Student: The target is a DUF3347 domain-containing protein from Flavobacteriaceae, possibly just one domain of it: MKKILVYAMAAFLVACGENKSGNKSEEQVLEVDTLAEKKEAQKHVSAERDAVIEDELIASVYDQYNKIKTALVNSDPKTAKMVAVELIKSAGPELENTGLRESLSVMGNTENIDEQRESFSAFTAVVKNMVEGKISSGTIYYDYCPMAFNGKGAYWLTNEENIQNPYFGDKMLNCGTVDAKLQ

The starting design is a 63-residue minibinder: MTNEEKRKIGLHILQEAYKLIIKDYVKEYEKYLDKPEDEKYAVMHAYFDQYMAARKAIIEKYS

Co-folded model of the target and the binder:
Amino acid sequence: MKKILVYAMAAFLVACGENKSGNKSEEQVLEVDTLAEKKEAQKHVSAERDAVIEDELIASVYDQYNKIKTALVNSDPKTAKMVAVELIKSAGPELENTGLRESLSVMGNTENIDEQRESFSAFTAVVKNMVEGKISSGTIYYDYCPMAFNGKGAYWLTNEENIQNPYFGDKMLNCGTVDAKLQ
Amino acid sequence: MTNEEKRKIGLHILQEAYKLIIKDYVKEYEKYLDKPEDEKYAVMHAYFDQYMAARKAIIEKYS
């Protein structure tokens, strides 16, 4: 219904305003933002991997996946490209039939973050297939954002239950749910 | 079926139905894609809040 969008916008604006006005302790962050290079002091970091992946090649691929994911969470296309190039170079013959190199080719050849995020979904699918059944203990989380790519939705892998969205970064950082646990 | 199984099915149906809902409103979505950034993300937050409310209801029903 067209009125649903109007109600949602009005409710959102009211709730957002009321919530912000009720808490002064968070206002200190705004002062930091006005003083300097504001957002750089607040870069998002990934939790360390708790999951044990016995295959060292797969573990290395996943850890580099997590670096790319974190770069996209931080809207950092240079780091995402750099790690993608390094992973392409280190992908030896054992990984040739996984689709890994193909899934990284766009990210390794652009600094356009929208293009990188579009290809990250396919890269996630490749890495998920590689780690499934290879986790001897601990958990890798399989997260989903319903709003990505104009509502098509998209997934990512992460070390933690806390939601840090790589498709939107700070614009919709908490857009996500834990869809599954890989164990 | 257990409550856990019903919950998983319900959440899957929600996810697929939400894709159809977005497709049905693609033209409205496209109007907001060309709007100022704050207005565009306000719409996206509203849709996400609706999704999360429906998700919460399913989880509570089959907890």
């Amino acid at each position: 219904m067209k009125k649903i969008l109007v109600y949602a916008m009005a409710a959102f604006l009211v709730a957002c305003g009321e919530n912000k006005s009720g808490n002064k302790s968070e206002e200190q962050v705004l002062e930091v933002d006005t003083l300097a290079e504001k957002k750089e002091a607040q870069k998002h970091v990934s939790a360390e991997r708790d999951a044990v992946i016995e295959d060292e090649l797969i573990a290395s691929v996943y850890d580099q996946y997590n670096k790319i994911k974190t770069a996209l969470v931080n809207s950092d296309p240079k780091t995402a490209k750099m790690v993608a190039v390094e992973l392409i170079k280190s992908a030896g013959p054992e990984l040739e039939n996984t689709g890994l190199r193909e899934s990284l080719s766009v990210m390794g050849n652009t600094e356009n973050i929208d293009e990188q995020r579009e290809s990250f979904s396919a890269f996630t699918a490749v890495v998920k297939n590689m780690v499934e059944g290879k986790i001897s203990s601990g958990t890798i989380y399989y997260d989903y954002c319903p709003m990505a790519f104009n509502g098509k939705g998209a997934y990512w892998l992460t070390n933690e239950e806390n939601i840090q969205n790589p498709y939107f970064g700070d614009k919709m950082l908490n857009c996500g749910t834990v869809d599954a646990k890989l164990q | 079926m257990t409550n856990e199984e019903k919950r998983k099915i319900g959440l899957h149906i929600l996810q697929e139905a939400y894709k159809l809902i977005i497709k049905d409103y693609v033209k409205e979505y496209e109007k907001y894609l060309d709007k100022p950034e704050d207005e565009k993300y306000a719409v996206m937050h509203a849709y996400f809040d609706q999704y999360m409310a429906a998700r919460k209801a399913i989880i509570e029903k089959y907890s």

How does it sit?

Tutor: Two helices lie across a site made mostly of loops. On the first, Gln15, Tyr18 and Ile22 meet the target's Tyr144, Met147 and Gly151, respectively. On the second, Tyr41, Met44, His45 and Phe48 together cover the target's Pro146, Met147, Phe168 and Met172, while Glu37 forms a salt bridge with its Lys171. All structures and binding effects here are computed and would need confirming by experiment.

Student: Methionine in place of the binder's Arg55: good idea or bad idea?

Tutor: Bad idea; predicted binding drops sharply. Arg55 rests against the target's Thr177 and hydrogen-bonds to the backbone of its Val178. Methionine cannot donate that bond, which may matter, but the variant has no reliable pose to inspect.

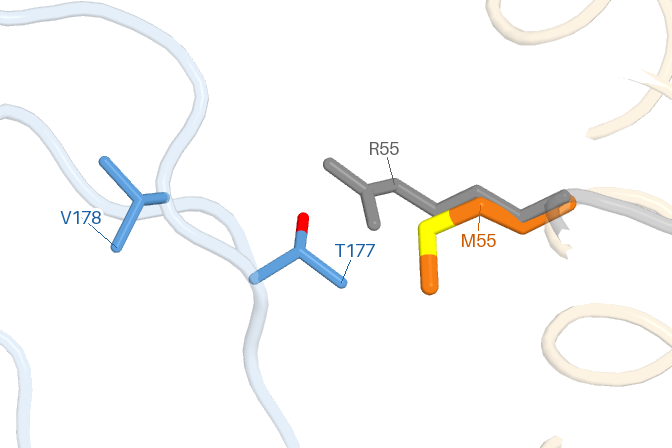
Methionine (orange, the new side chain) in place of Arg55 (gray, the old), overlaid on the earlier pose by the target's Thr177 and Val178 (blue). Throughout, dashed lines are the polar contacts of just the one model drawn; a bond that most other predictions lack is treated as absent in the text.

Student: Would arginine in place of Lys19 beat the baseline, our best design so far?

Tutor: Probably not; they are predicted to be even. Lys19 only grazes the target's Tyr144, Gly151 and Lys152, whereas arginine settles against the last two. The pose shifts, though, and the binder's Gln15 and Arg55 lose their hydrogen bonds to the target, perhaps cancelling the gain.

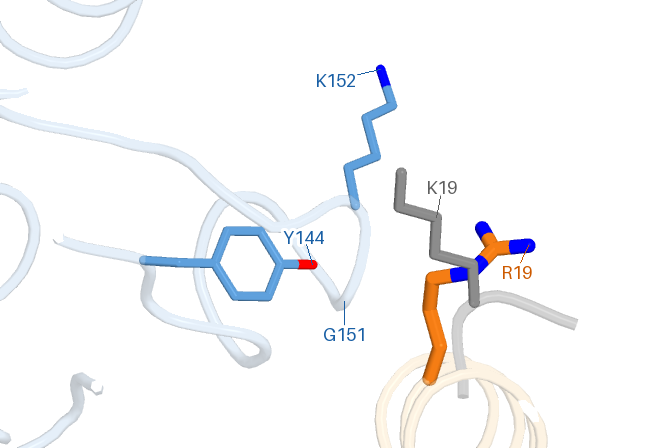
Arginine in place of Lys19, with the target's Tyr144, Gly151 and Lys152.

Student: How does glutamine in place of His45 affect recognition of the target?

Tutor: Predicted recognition improves. Both side chains lie against the target's Met172, so the contacts don't explain it, though flexible glutamine may accommodate the accompanying shift in pose. This candidate becomes the baseline.

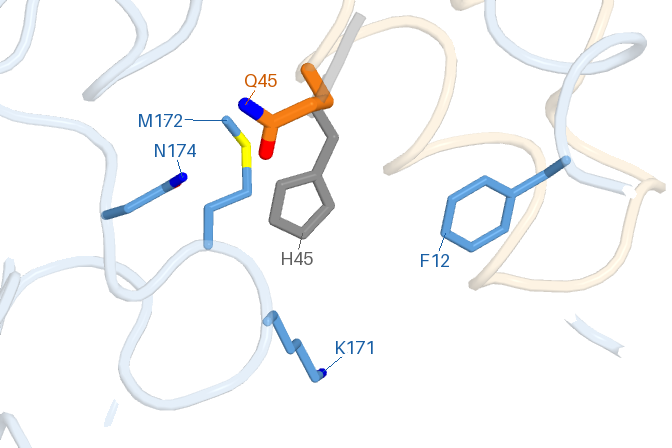
Glutamine in place of His45, with the target's Phe12, Lys171, Met172 and Asn174.

Student: True or false: isoleucine in place of Met44 weakens binding.

Tutor: True, it is predicted to be much weaker, with no dependable pose. Met44 nestles among the target's Met147, Phe168 and Met172. Isoleucine is also hydrophobic, but it is shorter and branches near the backbone, so it may fit that cluster poorly.

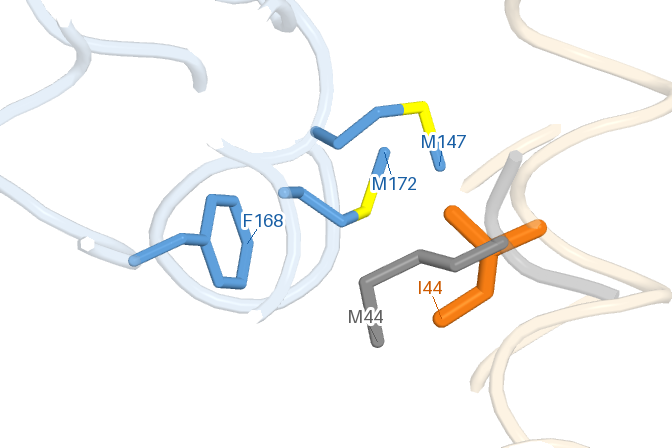
Isoleucine in place of Met44, overlaid on the earlier pose by the target's Met147, Phe168 and Met172.

Student: Is leucine in place of Arg55 a good idea?

Tutor: No, predicted binding falls steeply, and again no trustworthy pose emerges. Like methionine, leucine lacks arginine's charge and hydrogen-bond donors. That suggests a greasy side chain is not enough beside the target's Thr177 and Val178.

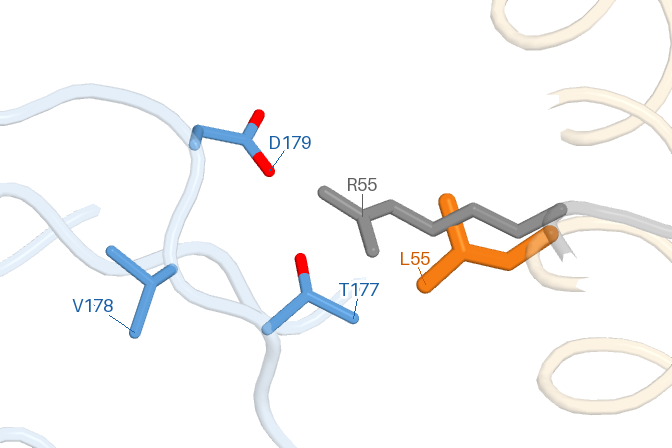
Leucine in place of Arg55, overlaid on the earlier pose by the target's Thr177, Val178 and Asp179.

Student: If a candidate with tryptophan in place of Phe48 were built, would it beat the baseline?

Tutor: Most likely, yes, by the predictions. In the baseline, Phe48 touches the target's Pro146, Met147, Asn174, Cys175 and Gly176. Tryptophan keeps these, adds Met172 and Thr177, and hydrogen-bonds to the backbone of Asn174. Its larger ring and NH donor seem to suit this exposed loop.

The pose also shifts: the binder's Lys19 gains a hydrogen bond to the target's Tyr144 and contact with Pro146 and Gly151, while the binder's Tyr47 leaves the target's Met147. Trp48 is carried forward.

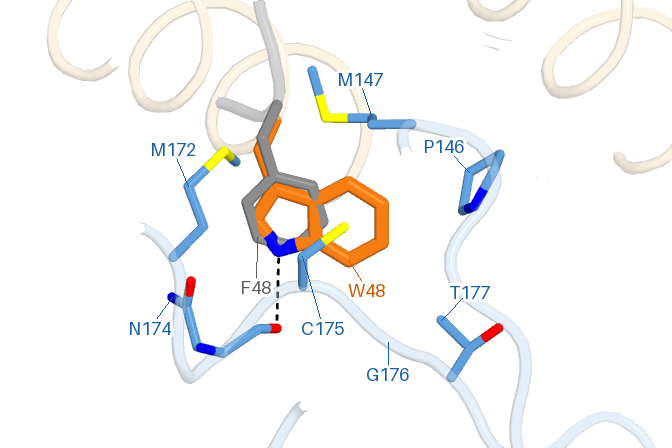
Tryptophan in place of Phe48, with the target's Pro146, Met147, Met172 and Asn174 through Thr177.

Student: What does phenylalanine in place of Glu39 do to recognition?

Tutor: It looks essentially the same in the predictions. Neither side chain keeps a lasting contact with the target. The binder moves, losing Glu37's salt bridge and Tyr41's contact with the target's Met172, without evident cost.

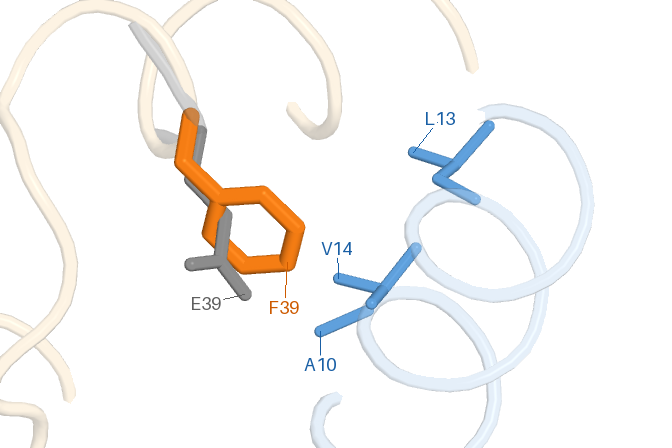
Phenylalanine in place of Glu39, near the target's Ala10, Leu13 and Val14.

Student: True or false: leucine in place of Tyr32 makes a weaker binder.

Tutor: True, predicted binding is far weaker. Tyr32, in a binder loop, touches the target's Ile4, and leucine does not. The pose shifts too, and the binder's Lys19 loses its contacts with the target's Pro146 and Gly151 and a hydrogen bond to the Lys152 backbone.

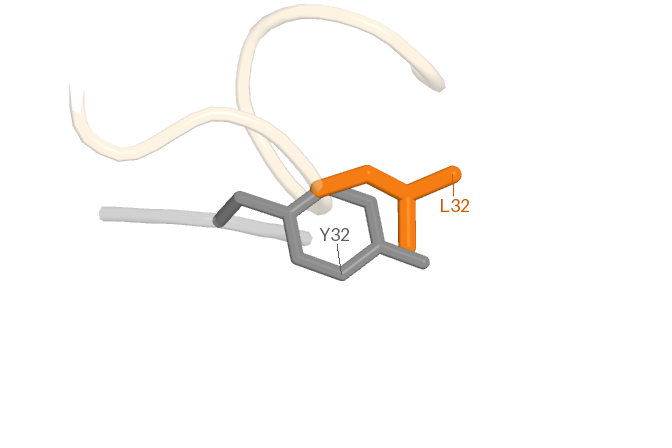
Leucine in place of Tyr32, with no target residue close enough to draw.

Student: And serine in place of Tyr32: good idea or bad?

Tutor: Good idea; predicted affinity rises, and this becomes the baseline. Serine also gives up the target's Ile4, so that loss alone cannot explain leucine's result. A small polar residue may suit the binder's loop and leave Lys19 undisturbed, but no new contact accounts for the gain.

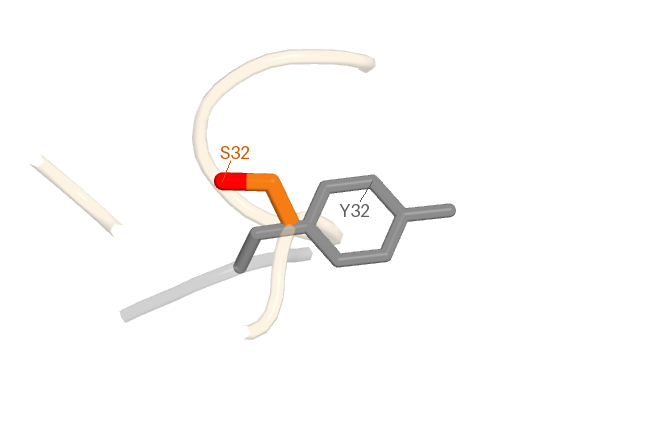
Serine in place of Tyr32, with no target residue close enough to draw.

Student: Would leucine in place of Ala54 outdo the baseline?

Tutor: Probably not; it is predicted to fall short. Neither residue has a steady hold on the target from this spot on the second helix. In the shifted pose, the binder's Lys23 and Met44 gain contact with the target's Gly151 and Met147, respectively, so the contacts leave the decline unexplained.

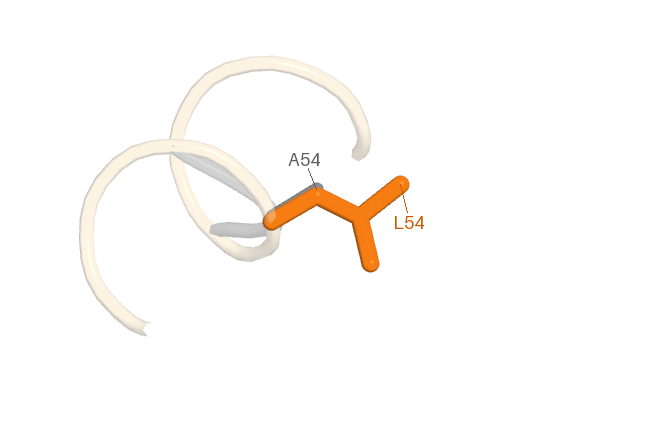
Leucine in place of Ala54, with no target residue close enough to draw.

Student: Could you help me understand the effect of glutamate in place of Asp24?

Tutor: Predicted recognition is essentially unchanged. The change keeps the negative charge and adds one carbon on the first helix. The pose moves, but neither side chain consistently reaches the target.

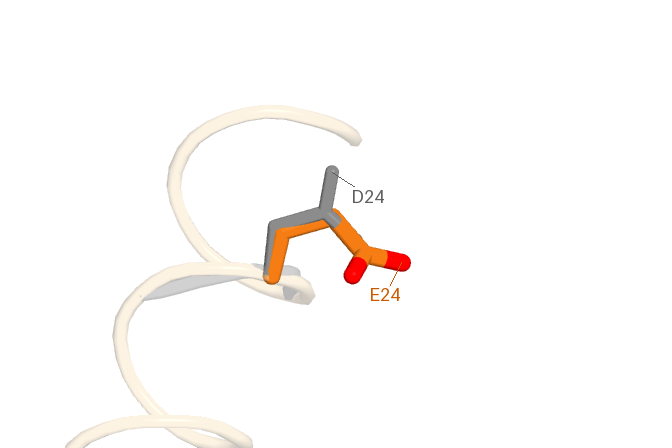
Glutamate in place of Asp24, with no target residue close enough to draw.

Student: True or false: tyrosine in place of Lys19 weakens binding.

Tutor: True, and the predicted loss is large. Lys19 now lies along the target's Pro146, Gly151 and Lys152, hydrogen-bonding to Tyr144 and the Lys152 backbone. Tyrosine keeps only Gly151. As the pose shifts, the binder's Met44 gains a contact, but its Gln15 leaves the target's Tyr144 and its Ile22 leaves Asn150 and Gly151. Since arginine was tolerated on an earlier baseline, this spot seems to prefer a flexible, positive side chain.

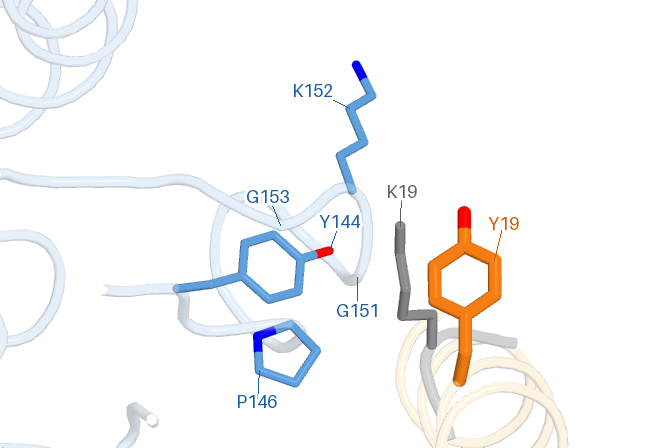
Tyrosine in place of Lys19, with the target's Tyr144, Pro146, Gly151, Lys152 and Gly153.

Student: Leucine in place of Ile22: good idea or bad?

Tutor: Bad idea; predicted binding drops a long way. Ile22 fits against the target's Met147, Asn150 and Gly151. Leucine loses Gly151 and the pose shifts, although the binder's Met44 picks up the target's Met147. The two side chains are isomers, so the position of the branch probably matters against this loop.

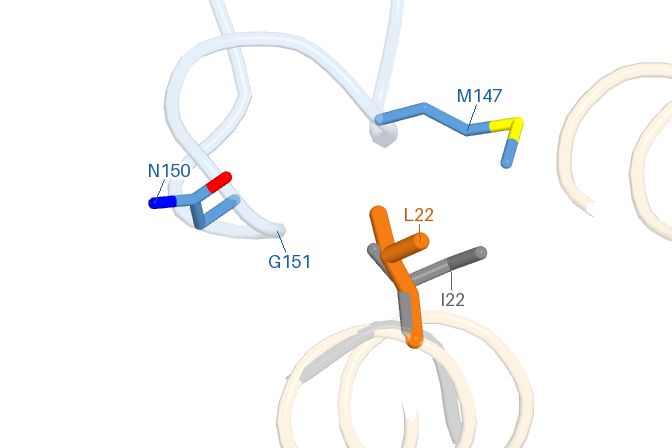
Leucine in place of Ile22, with the target's Met147, Asn150 and Gly151.

Student: Would a candidate with valine in place of Gln15 beat the baseline?

Tutor: Probably not; the predictions put them level. Gln15 touches the target's Tyr144 and Pro146, and shorter valine keeps only Pro146. The binder's Tyr51 also slips off that proline as the pose shifts, so these contacts appear to have some slack.

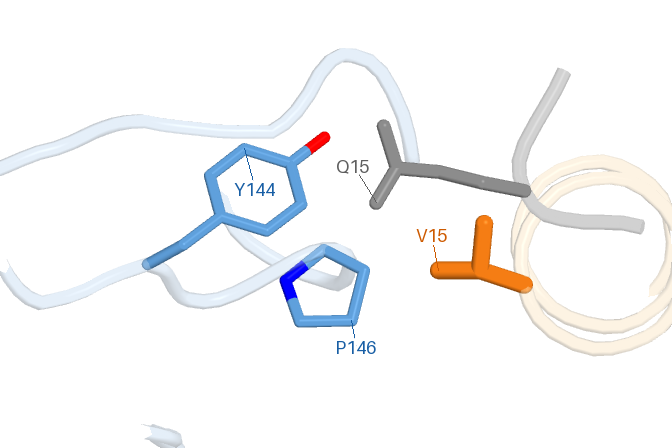
Valine in place of Gln15, with the target's Tyr144 and Pro146.

Student: How does recognition respond to lysine in place of Leu33?

Tutor: It is predicted to stay about the same, despite a shift in pose. Neither residue engages the target steadily from this binder loop, so the new charge has no obvious partner there.

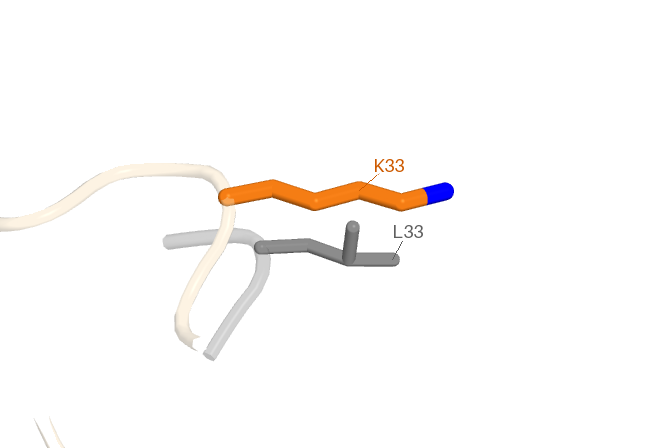
Lysine in place of Leu33, with no target residue close enough to draw.

Student: True or false: glutamate in place of Gln50 makes a weaker binder.

Tutor: False; predicted binding barely shifts. The change adds a negative charge to the second helix at a position with no stable target contact before or after.

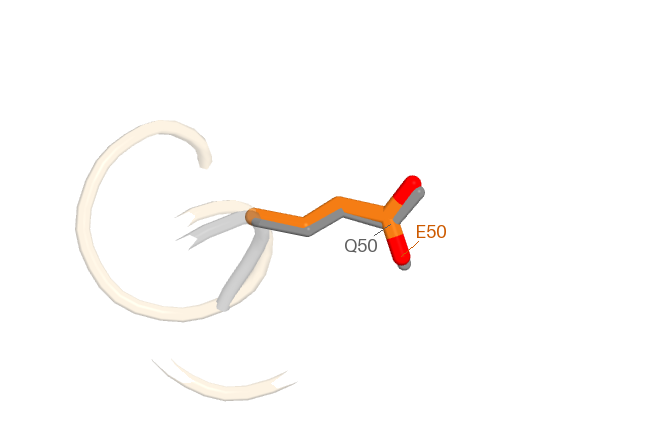
Glutamate in place of Gln50, with no target residue close enough to draw.

Student: Which design is best overall?

Tutor: The one with glutamine in place of His45, tryptophan in place of Phe48 and serine in place of Tyr32. It is predicted to bind far better than the start, with a confidently modelled interface: MTNEEKRKIGLHILQEAYKLIIKDYVKEYEKSLDKPEDEKYAVMQAYWDQYMAARKAIIEKYS

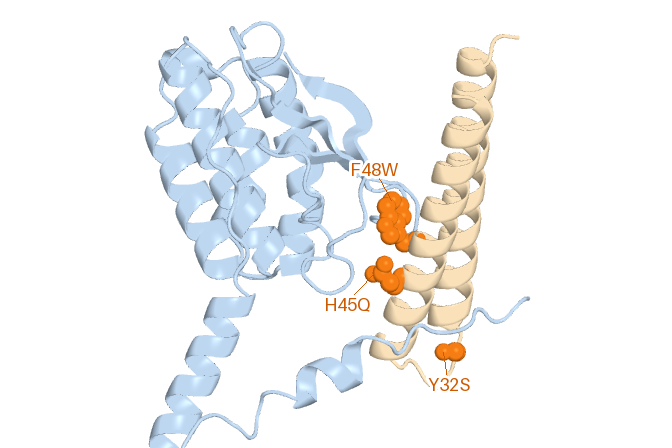
The final complex, with the target pale blue, the binder pale orange and the changed side chains as orange spheres.

Student: So what does this target want from a binder?

Tutor: The predictions favor a large aromatic hydrogen-bond donor at binder position 48, covering the target's Pro146, Met147 and the stretch from Asn174 to Thr177. Beside it, they favor Gln45, which in the final design hydrogen-bonds to the target's Asn174, and flexible Met44, which joins Tyr41 against the target's Phe168 and Met172.

On the first helix, they favor Lys19 for its hydrogen bonds and Ile22 for its fit to the target's loop around Gly151. Arg55 is worth keeping beside the target's Thr177, although its backbone hydrogen bond is absent from the final design. In the binder's loop, they favor small, polar Ser32.

The changes they disfavor are tyrosine at 19, isoleucine at 44, methionine at 55, and leucine at 22, 32, 54 or 55. On this target, a hydrophobic side chain seems to help only where its shape fits.